The target is a bacterial peroxiredoxin.

Target sequence: MSKDPDKLGIFVTNPQYMTHLMKIVEAAQRAGKKVKIFLTFKAIHLTKHSEFAKLVKMVPEEDLAICADSYVCEGFDVDTDIPAGMSPKQMRTQAFHGELLSQCGKYIVL

Starting minibinder sequence: SILDEFREFVREVAEKKGKSEDEILESAIEKVAEIIEDSEGNTIVVDPDEFDEEEVGLVFDLLILWLSPGEGELRNESREEVKEKLREYIRNN

In silico complex, binder last:
Amino acid sequence: MSKDPDKLGIFVTNPQYMTHLMKIVEAAQRAGKKVKIFLTFKAIHLTKHSEFAKLVKMVPEEDLAICADSYVCEGFDVDTDIPAGMSPKQMRTQAFHGELLSQCGKYIVL
Amino acid sequence: SILDEFREFVREVAEKKGKSEDEILESAIEKVAEIIEDSEGNTIVVDPDEFDEEEVGLVFDLLILWLSPGEGELRNESREEVKEKLREYIRNN
Repeated sequence: MSKDPDKLGIFVTNPQYMTHLMKIVEAAQRAGKKVKIFLTFKAIHLTKHSEFAKLVKMVPEEDLAICADSYVCEGFDVDTDIPAGMSPKQMRTQAFHGELLSQCGKYIVL
Repeated sequence: SILDEFREFVREVAEKKGKSEDEILESAIEKVAEIIEDSEGNTIVVDPDEFDEEEVGLVFDLLILWLSPGEGELRNESREEVKEKLREYIRNN
């Protein structure tokens, strides 16, 4: 699968930047770009942010995922603590990170 | 146009900060040029702590618009060359 020059990958590692993340996604959508987002490390705590449900609605299911290992490490249950609007399929491993790198033309690390 | 929303954001930020639109626009251009200068290949390097919430939207709107016409790897251009191309892009759209 070739990289899509109109698809932007976003690795989110820091839980402090929900507003920045939302602004980047909004800017990408205004420009007609797709996004693919992986929440990892402590950024999985963003799933509890009040704005998170809006992000879930903005991004296709196949393009938003939570690192399952990080989720467990931070004390969440990947089976019972699935965020509203998300499905169990979005609790992913580093394979999603590989998909992001293979599909997206550019990447941002937050 | 796709820049209509960007121009509205520039006006809103200028009003909030008590600055001219040109000052806000030039600040956004400078920050985008810095990001491009600091980035390599396909990785966009940003430090979110360098942007306040009011500016982040402007900076990323402009950055993403710049990247849309420039497919492939990020170019190795001087900061001043990037800034002048950004000004020309904004003028023409």

All structures and outcomes here are computed predictions, and none has been measured in a laboratory.

Step 1 applies E53Q/F60L/I64L to the binder's third helix, where Phe60 rests on target Ile24, Ile64 lies against target Ala27 and Ala28, and Glu53 has no steady partner. The result is a large predicted loss, with no reliable placement of the binder. Both leucines are hydrophobic, so side-chain shape may matter against this target helix.

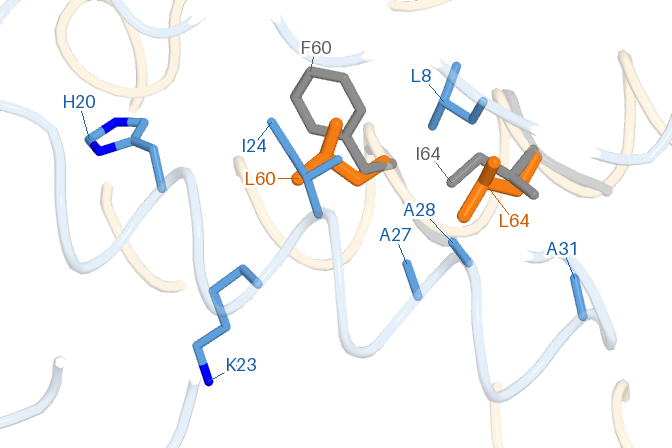
F60L/I64L overlaid on the earlier pose near target Ile24, Ala27 and Ala28, with old side chains gray, new ones orange and target residues blue. In every panel, a dashed line is a polar contact in that particular model; the text follows the consensus of the predictions, so the two can differ.

Step 2 makes E5R/E53S/G57K. Binder Glu5 grazes target Arg30, Gly57 grazes target Lys23 and Arg30, and Glu53 is unengaged. The prediction is essentially unchanged, and the starting sequence remains the working design. Arg5 and Lys57 only brush the target and Ser53 stays free, suggesting that these positions are peripheral.

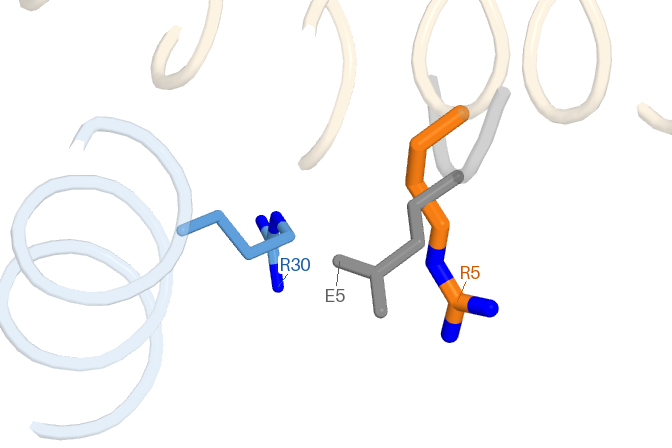
E5R beside target Arg30.

In step 3, E53D/S68I/L74A replaces the unengaged Glu53, Ser68 at the edge of target Ala31 and Lys33, and Leu74 against target Lys106. A predicted loss follows, and the pose becomes uncertain. Alanine may be too short to cover the lysine's hydrocarbon stem, although its effect is not isolated.

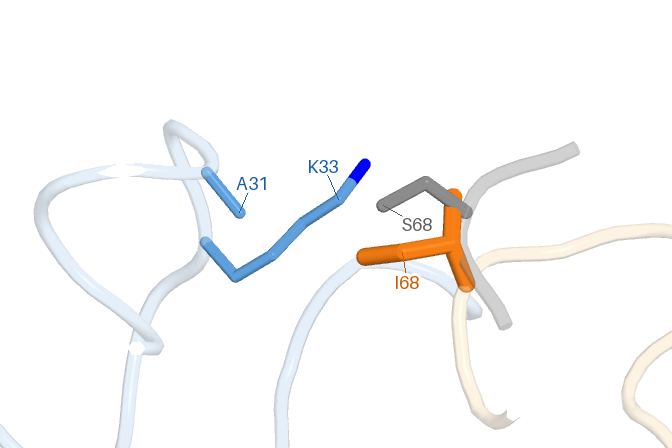
S68I near target Ala31 and Lys33.

Step 4 introduces E5S/P48D/G72S. Binder Glu5 grazes target Arg30, loop residue Pro48 sits against target Tyr17, His20 and Leu110, and Gly72 makes a backbone hydrogen bond to target Lys106. This gives a predicted gain and becomes the working design. Asp48 makes backbone hydrogen bonds to target Tyr17 and His20, and neither serine holds a contact. Binder Leu67 takes over the bond to Lys106, while binder Asp49 loses its bond to Tyr17. The new bonds may outweigh those lost.

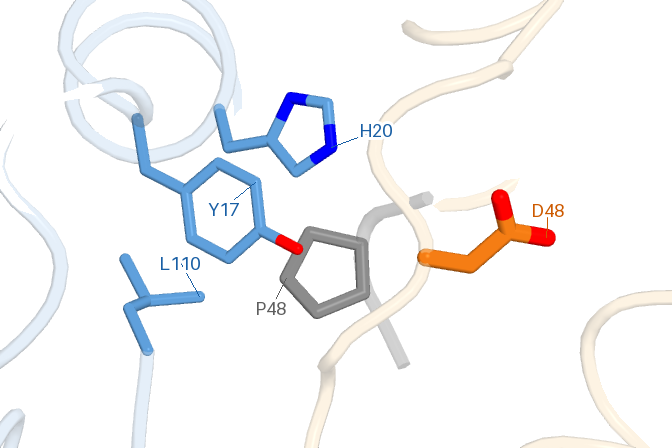
P48D with target Tyr17, His20 and Leu110.

Step 5 tests D49Y/D61E/L63P. Binder Asp49 leans on target Tyr17, Asp61 forms a salt bridge with target Arg30, and Leu63 skims target Ile108. The outcome is a predicted loss. Glu61 keeps the salt bridge, but Tyr49 and Pro63 have no stable contact. Proline lacks the backbone hydrogen that a helix uses for bonding, so it may distort the binder's third helix.

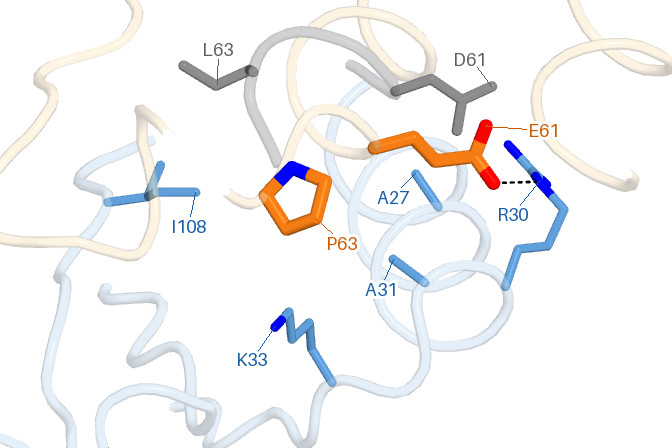
D61E/L63P near target Ala27, Arg30 and Ile108.

Step 6 makes N42D/I44L/V56K. Binder Asn42 and Ile44 pair backbone to backbone with the target strand carrying Tyr107 and Val109, and touch its Lys106 and Ile108, respectively. Binder Val56 meets target Lys23. There is no clear predicted change, and the substitutions are not kept. Lys56 adds a hydrogen bond to target His20, while Asp42 and Leu44 give up some packing. The strand pairing survives, probably because it relies on main-chain atoms.

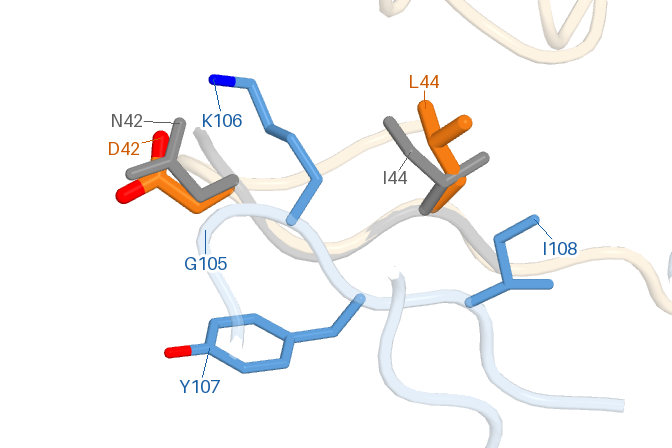
N42D/I44L along target Lys106, Tyr107 and Ile108.

In step 7, T43G/D48Y/L67H alters Thr43, lightly touching target Tyr107 and Val109; Asp48, bonded to target Tyr17 and His20; and Leu67, against target Lys106 and Ile108. The predicted loss is large. Tyr48 packs broadly, but His67 leaves Ile108, and binder Ile44 and Val46 lose their backbone bonds to target Val109. A flexible glycine in the strand or a bulky tyrosine just beyond it could loosen the pairing.

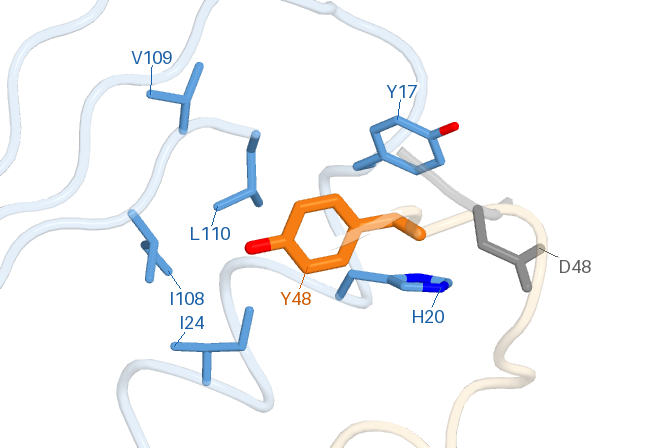
D48Y among target Tyr17, His20, Ile24 and Leu110.

Step 8 applies F51H/F60D/I64R. Binder Phe51 contacts target His20, Phe60 covers target His20, Lys23 and Ile24, and Ile64 meets target Ala27 and Ala28. A large predicted loss results, leaving no trustworthy pose. The likely cost is burying charged side chains against a mostly nonpolar helix face.

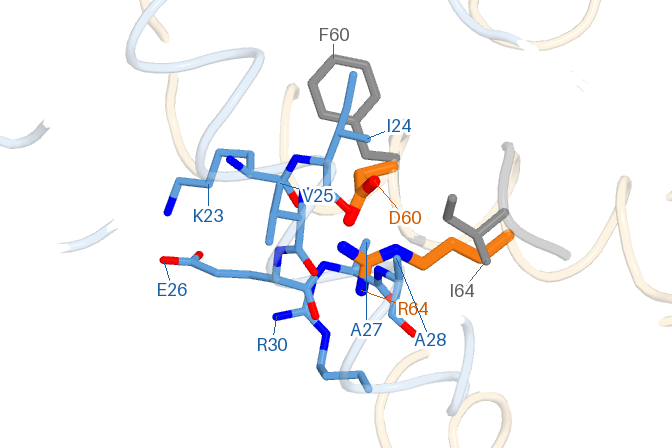
F60D/I64R overlaid on the earlier pose near target Lys23, Ile24, Ala27 and Ala28.

Step 9 introduces T43W/V46W/L67E. Binder Thr43 skims the target strand, Val46 pairs with target Val109 and touches Leu110, and Leu67 lies on target Lys106 and Ile108. The design suffers a large predicted loss and cannot be placed reliably. Tryptophans may crowd the paired strands, and glutamate is a poor substitute for leucine's nonpolar surface.

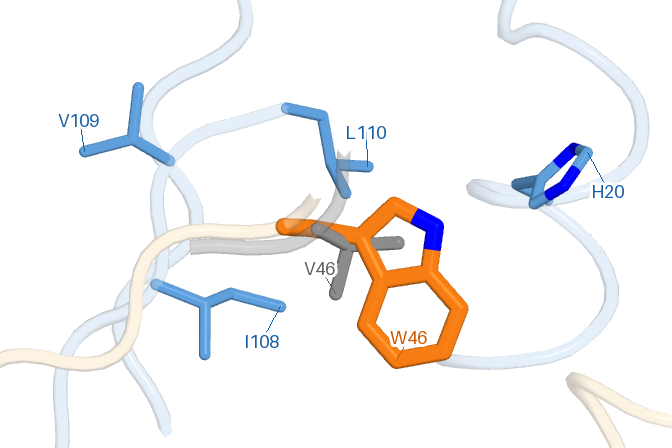
V46W near target His20, Ile108, Val109 and Leu110.

Step 10 makes F60H/I64M, replacing the phenylalanine over target His20, Lys23 and Ile24 and the isoleucine over target Ala27 and Ala28. The pair yields a predicted gain and is carried forward. His60 stays on Ile24 and hydrogen-bonds to target His20, while Met64 reaches beyond the alanines to target Leu8, Ala31 and Lys33. Unlike leucine or aspartate, histidine preserves a flat ring at position 60. Methionine offers more reach than leucine without arginine's charge. Either feature could explain the gain.

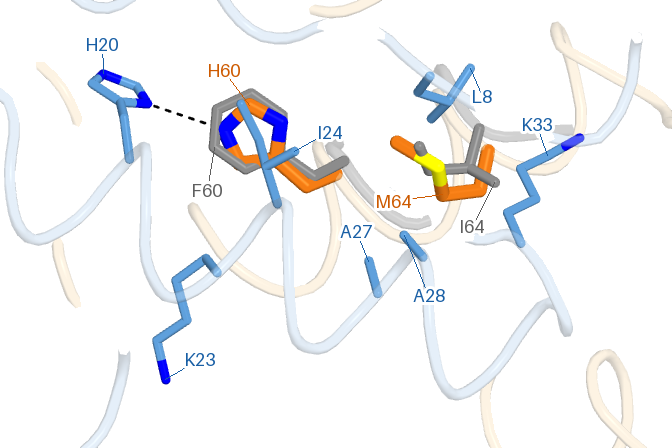
F60H/I64M with target Leu8, His20, Ile24, Ala27, Ala28 and Lys33.

Step 11 tests I2Q/F51Y/D61F. Binder Ile2 brushes target Arg30 and Ala31, Phe51 rests on target Thr19 and His20, and Asp61 pairs with target Arg30. A large predicted loss ensues, with the pose unresolved. Removal of the salt bridge is a plausible cause, though the added hydroxyl at position 51 may contribute.

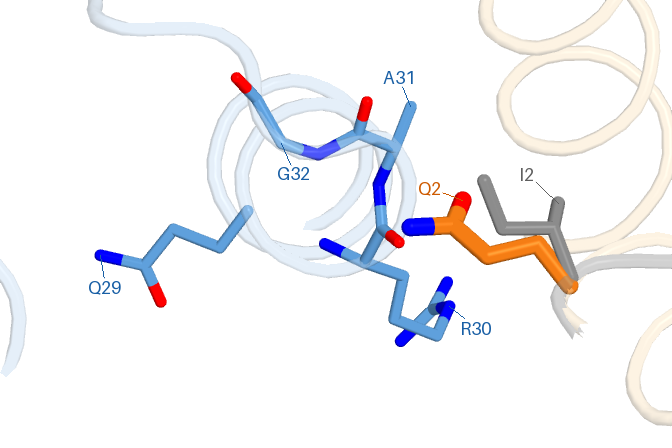
I2Q overlaid on the earlier pose near target Arg30 and Ala31.

In step 12, S5E/V45T/D48P changes the unengaged Ser5, strand residue Val45 at the edge of target Val109, and Asp48, bonded to target Tyr17 and His20. A predicted gain makes this the working design. The restored Pro48 nestles against target Tyr17, His20 and Leu110, and binder Val46 gains contact with target Ile108. Glu5 stays free and Thr45 remains marginal. Proline may steady the loop, but the opposite exchange also accompanies a gain in step 4, so neither residue is shown to be superior alone.

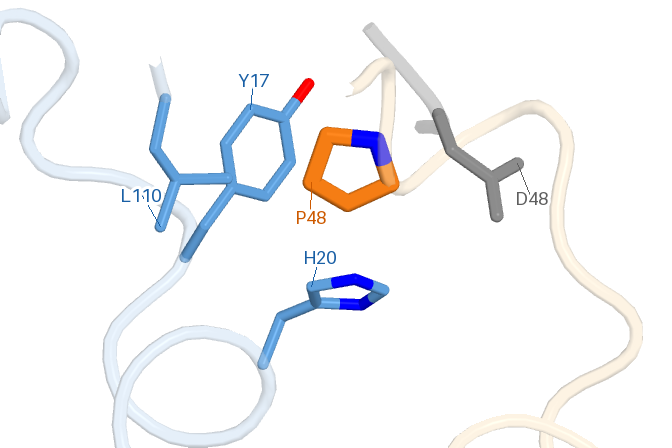
D48P with target Tyr17, His20 and Leu110.

Step 13 applies I2L/R75S/I90V to binder residues in the first helix, a loop and the fourth helix, none in steady contact with the target. It brings a predicted loss. Leu2 now lies against target Arg30 and Ala31 while the others stay clear, so the contacts do not explain the result.

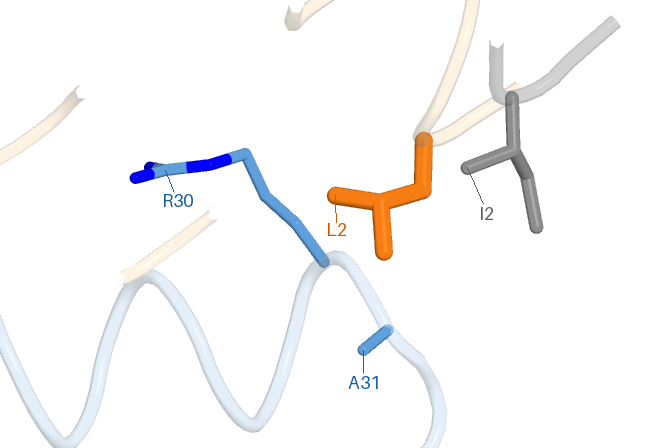
I2L beside target Arg30 and Ala31.

Step 14 makes N42L/V46L/D49F. Binder Asn42 hydrogen-bonds to target Lys106 and Tyr107, Val46 pairs with target Val109 amid His20, Ile108 and Leu110, and Asp49 bonds to target Tyr17. The predicted loss is large, and no dependable pose emerges. Leu42 and Phe49 cannot form side-chain hydrogen bonds, and leucine may suit the strand less well than the compact, beta-branched valine.

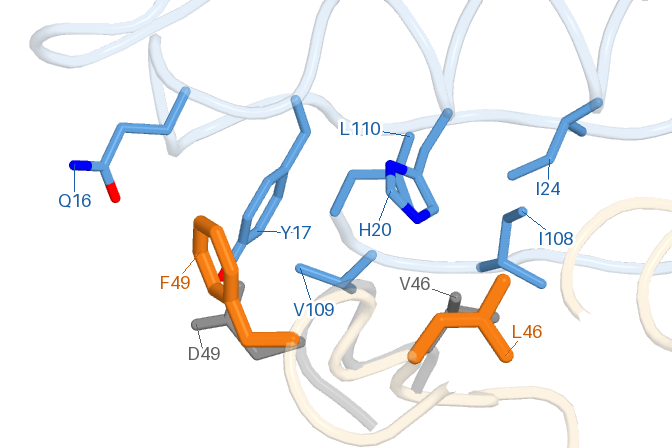
V46L/D49F near target Tyr17, His20, Ile108 and Leu110.

Step 15 introduces D49A/F51L/R75F in the binder's loops, where Asp49 bonds to target Tyr17, Phe51 touches target His20, and Arg75 has no steady partner. This produces a large predicted loss and an uncertain placement. Removing both a hydrogen-bond acceptor and an aromatic ring may release the loop from the target.

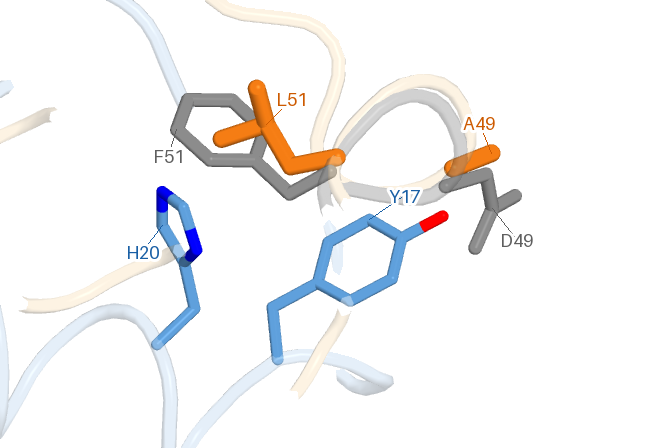
D49A/F51L with target Tyr17 and His20.

Step 16 tests I2L/G70Q at binder positions without stable target contacts. The outcome is a predicted loss. Leu2 again meets target Arg30 and Ala31, while loop residue Gln70 stays free. The contacts offer no clear cause; I2L is suspect because it recurs from step 13, but it is never tested alone.

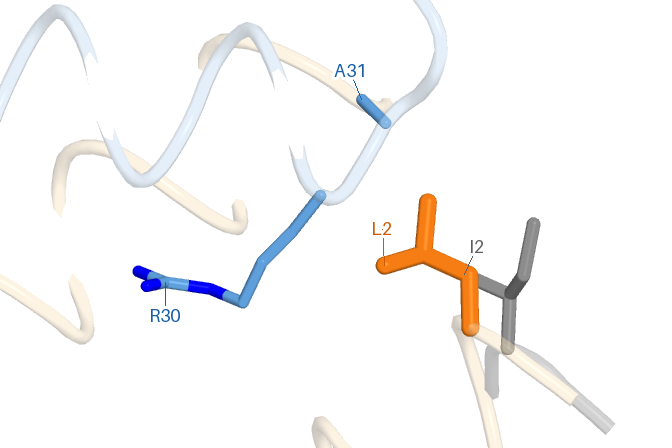
I2L near target Arg30 and Ala31.

The best design is that of step 12, a large predicted gain over the start. With positions 5 and 48 restored, its net substitutions are V45T/F60H/I64M/G72S.

Final sequence: SILDEFREFVREVAEKKGKSEDEILESAIEKVAEIIEDSEGNTITVDPDEFDEEEVGLVHDLLMLWLSPGESELRNESREEVKEKLREYIRNN

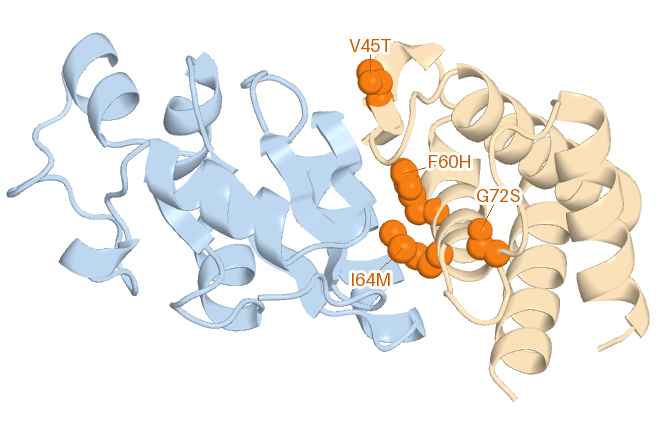
The whole final complex, with the target pale blue, the binder pale orange and the V45T/F60H/I64M/G72S side chains as orange spheres.

The predictions favor a binder that pairs with the target's strand and covers the neighboring helix. Binder positions 42, 44 and 46 supply backbone bonds to target Tyr107 and Val109, with some side-chain latitude at 42 and 44 and a compact valine at 46. Nonpolar Leu67 of the binder covers target Lys106. In the loop after the binder's strand, the favored residues are proline or aspartate at 48, Asp49 facing target Tyr17, and Phe51 against target His20.

Along the binder's third helix, the predictions favor a ring at 60 over target Ile24, best seen as histidine bonding to target His20 together with a long, flexible methionine at 64 over target Ala27 and Ala28. An acidic residue at 61 complements target Arg30. Since every step combines substitutions, the features to avoid are inferences: charged residues or paired leucines at 60 and 64, glycine or tryptophan in the strand, proline within the third helix, and removal of the acids at 49 and 61.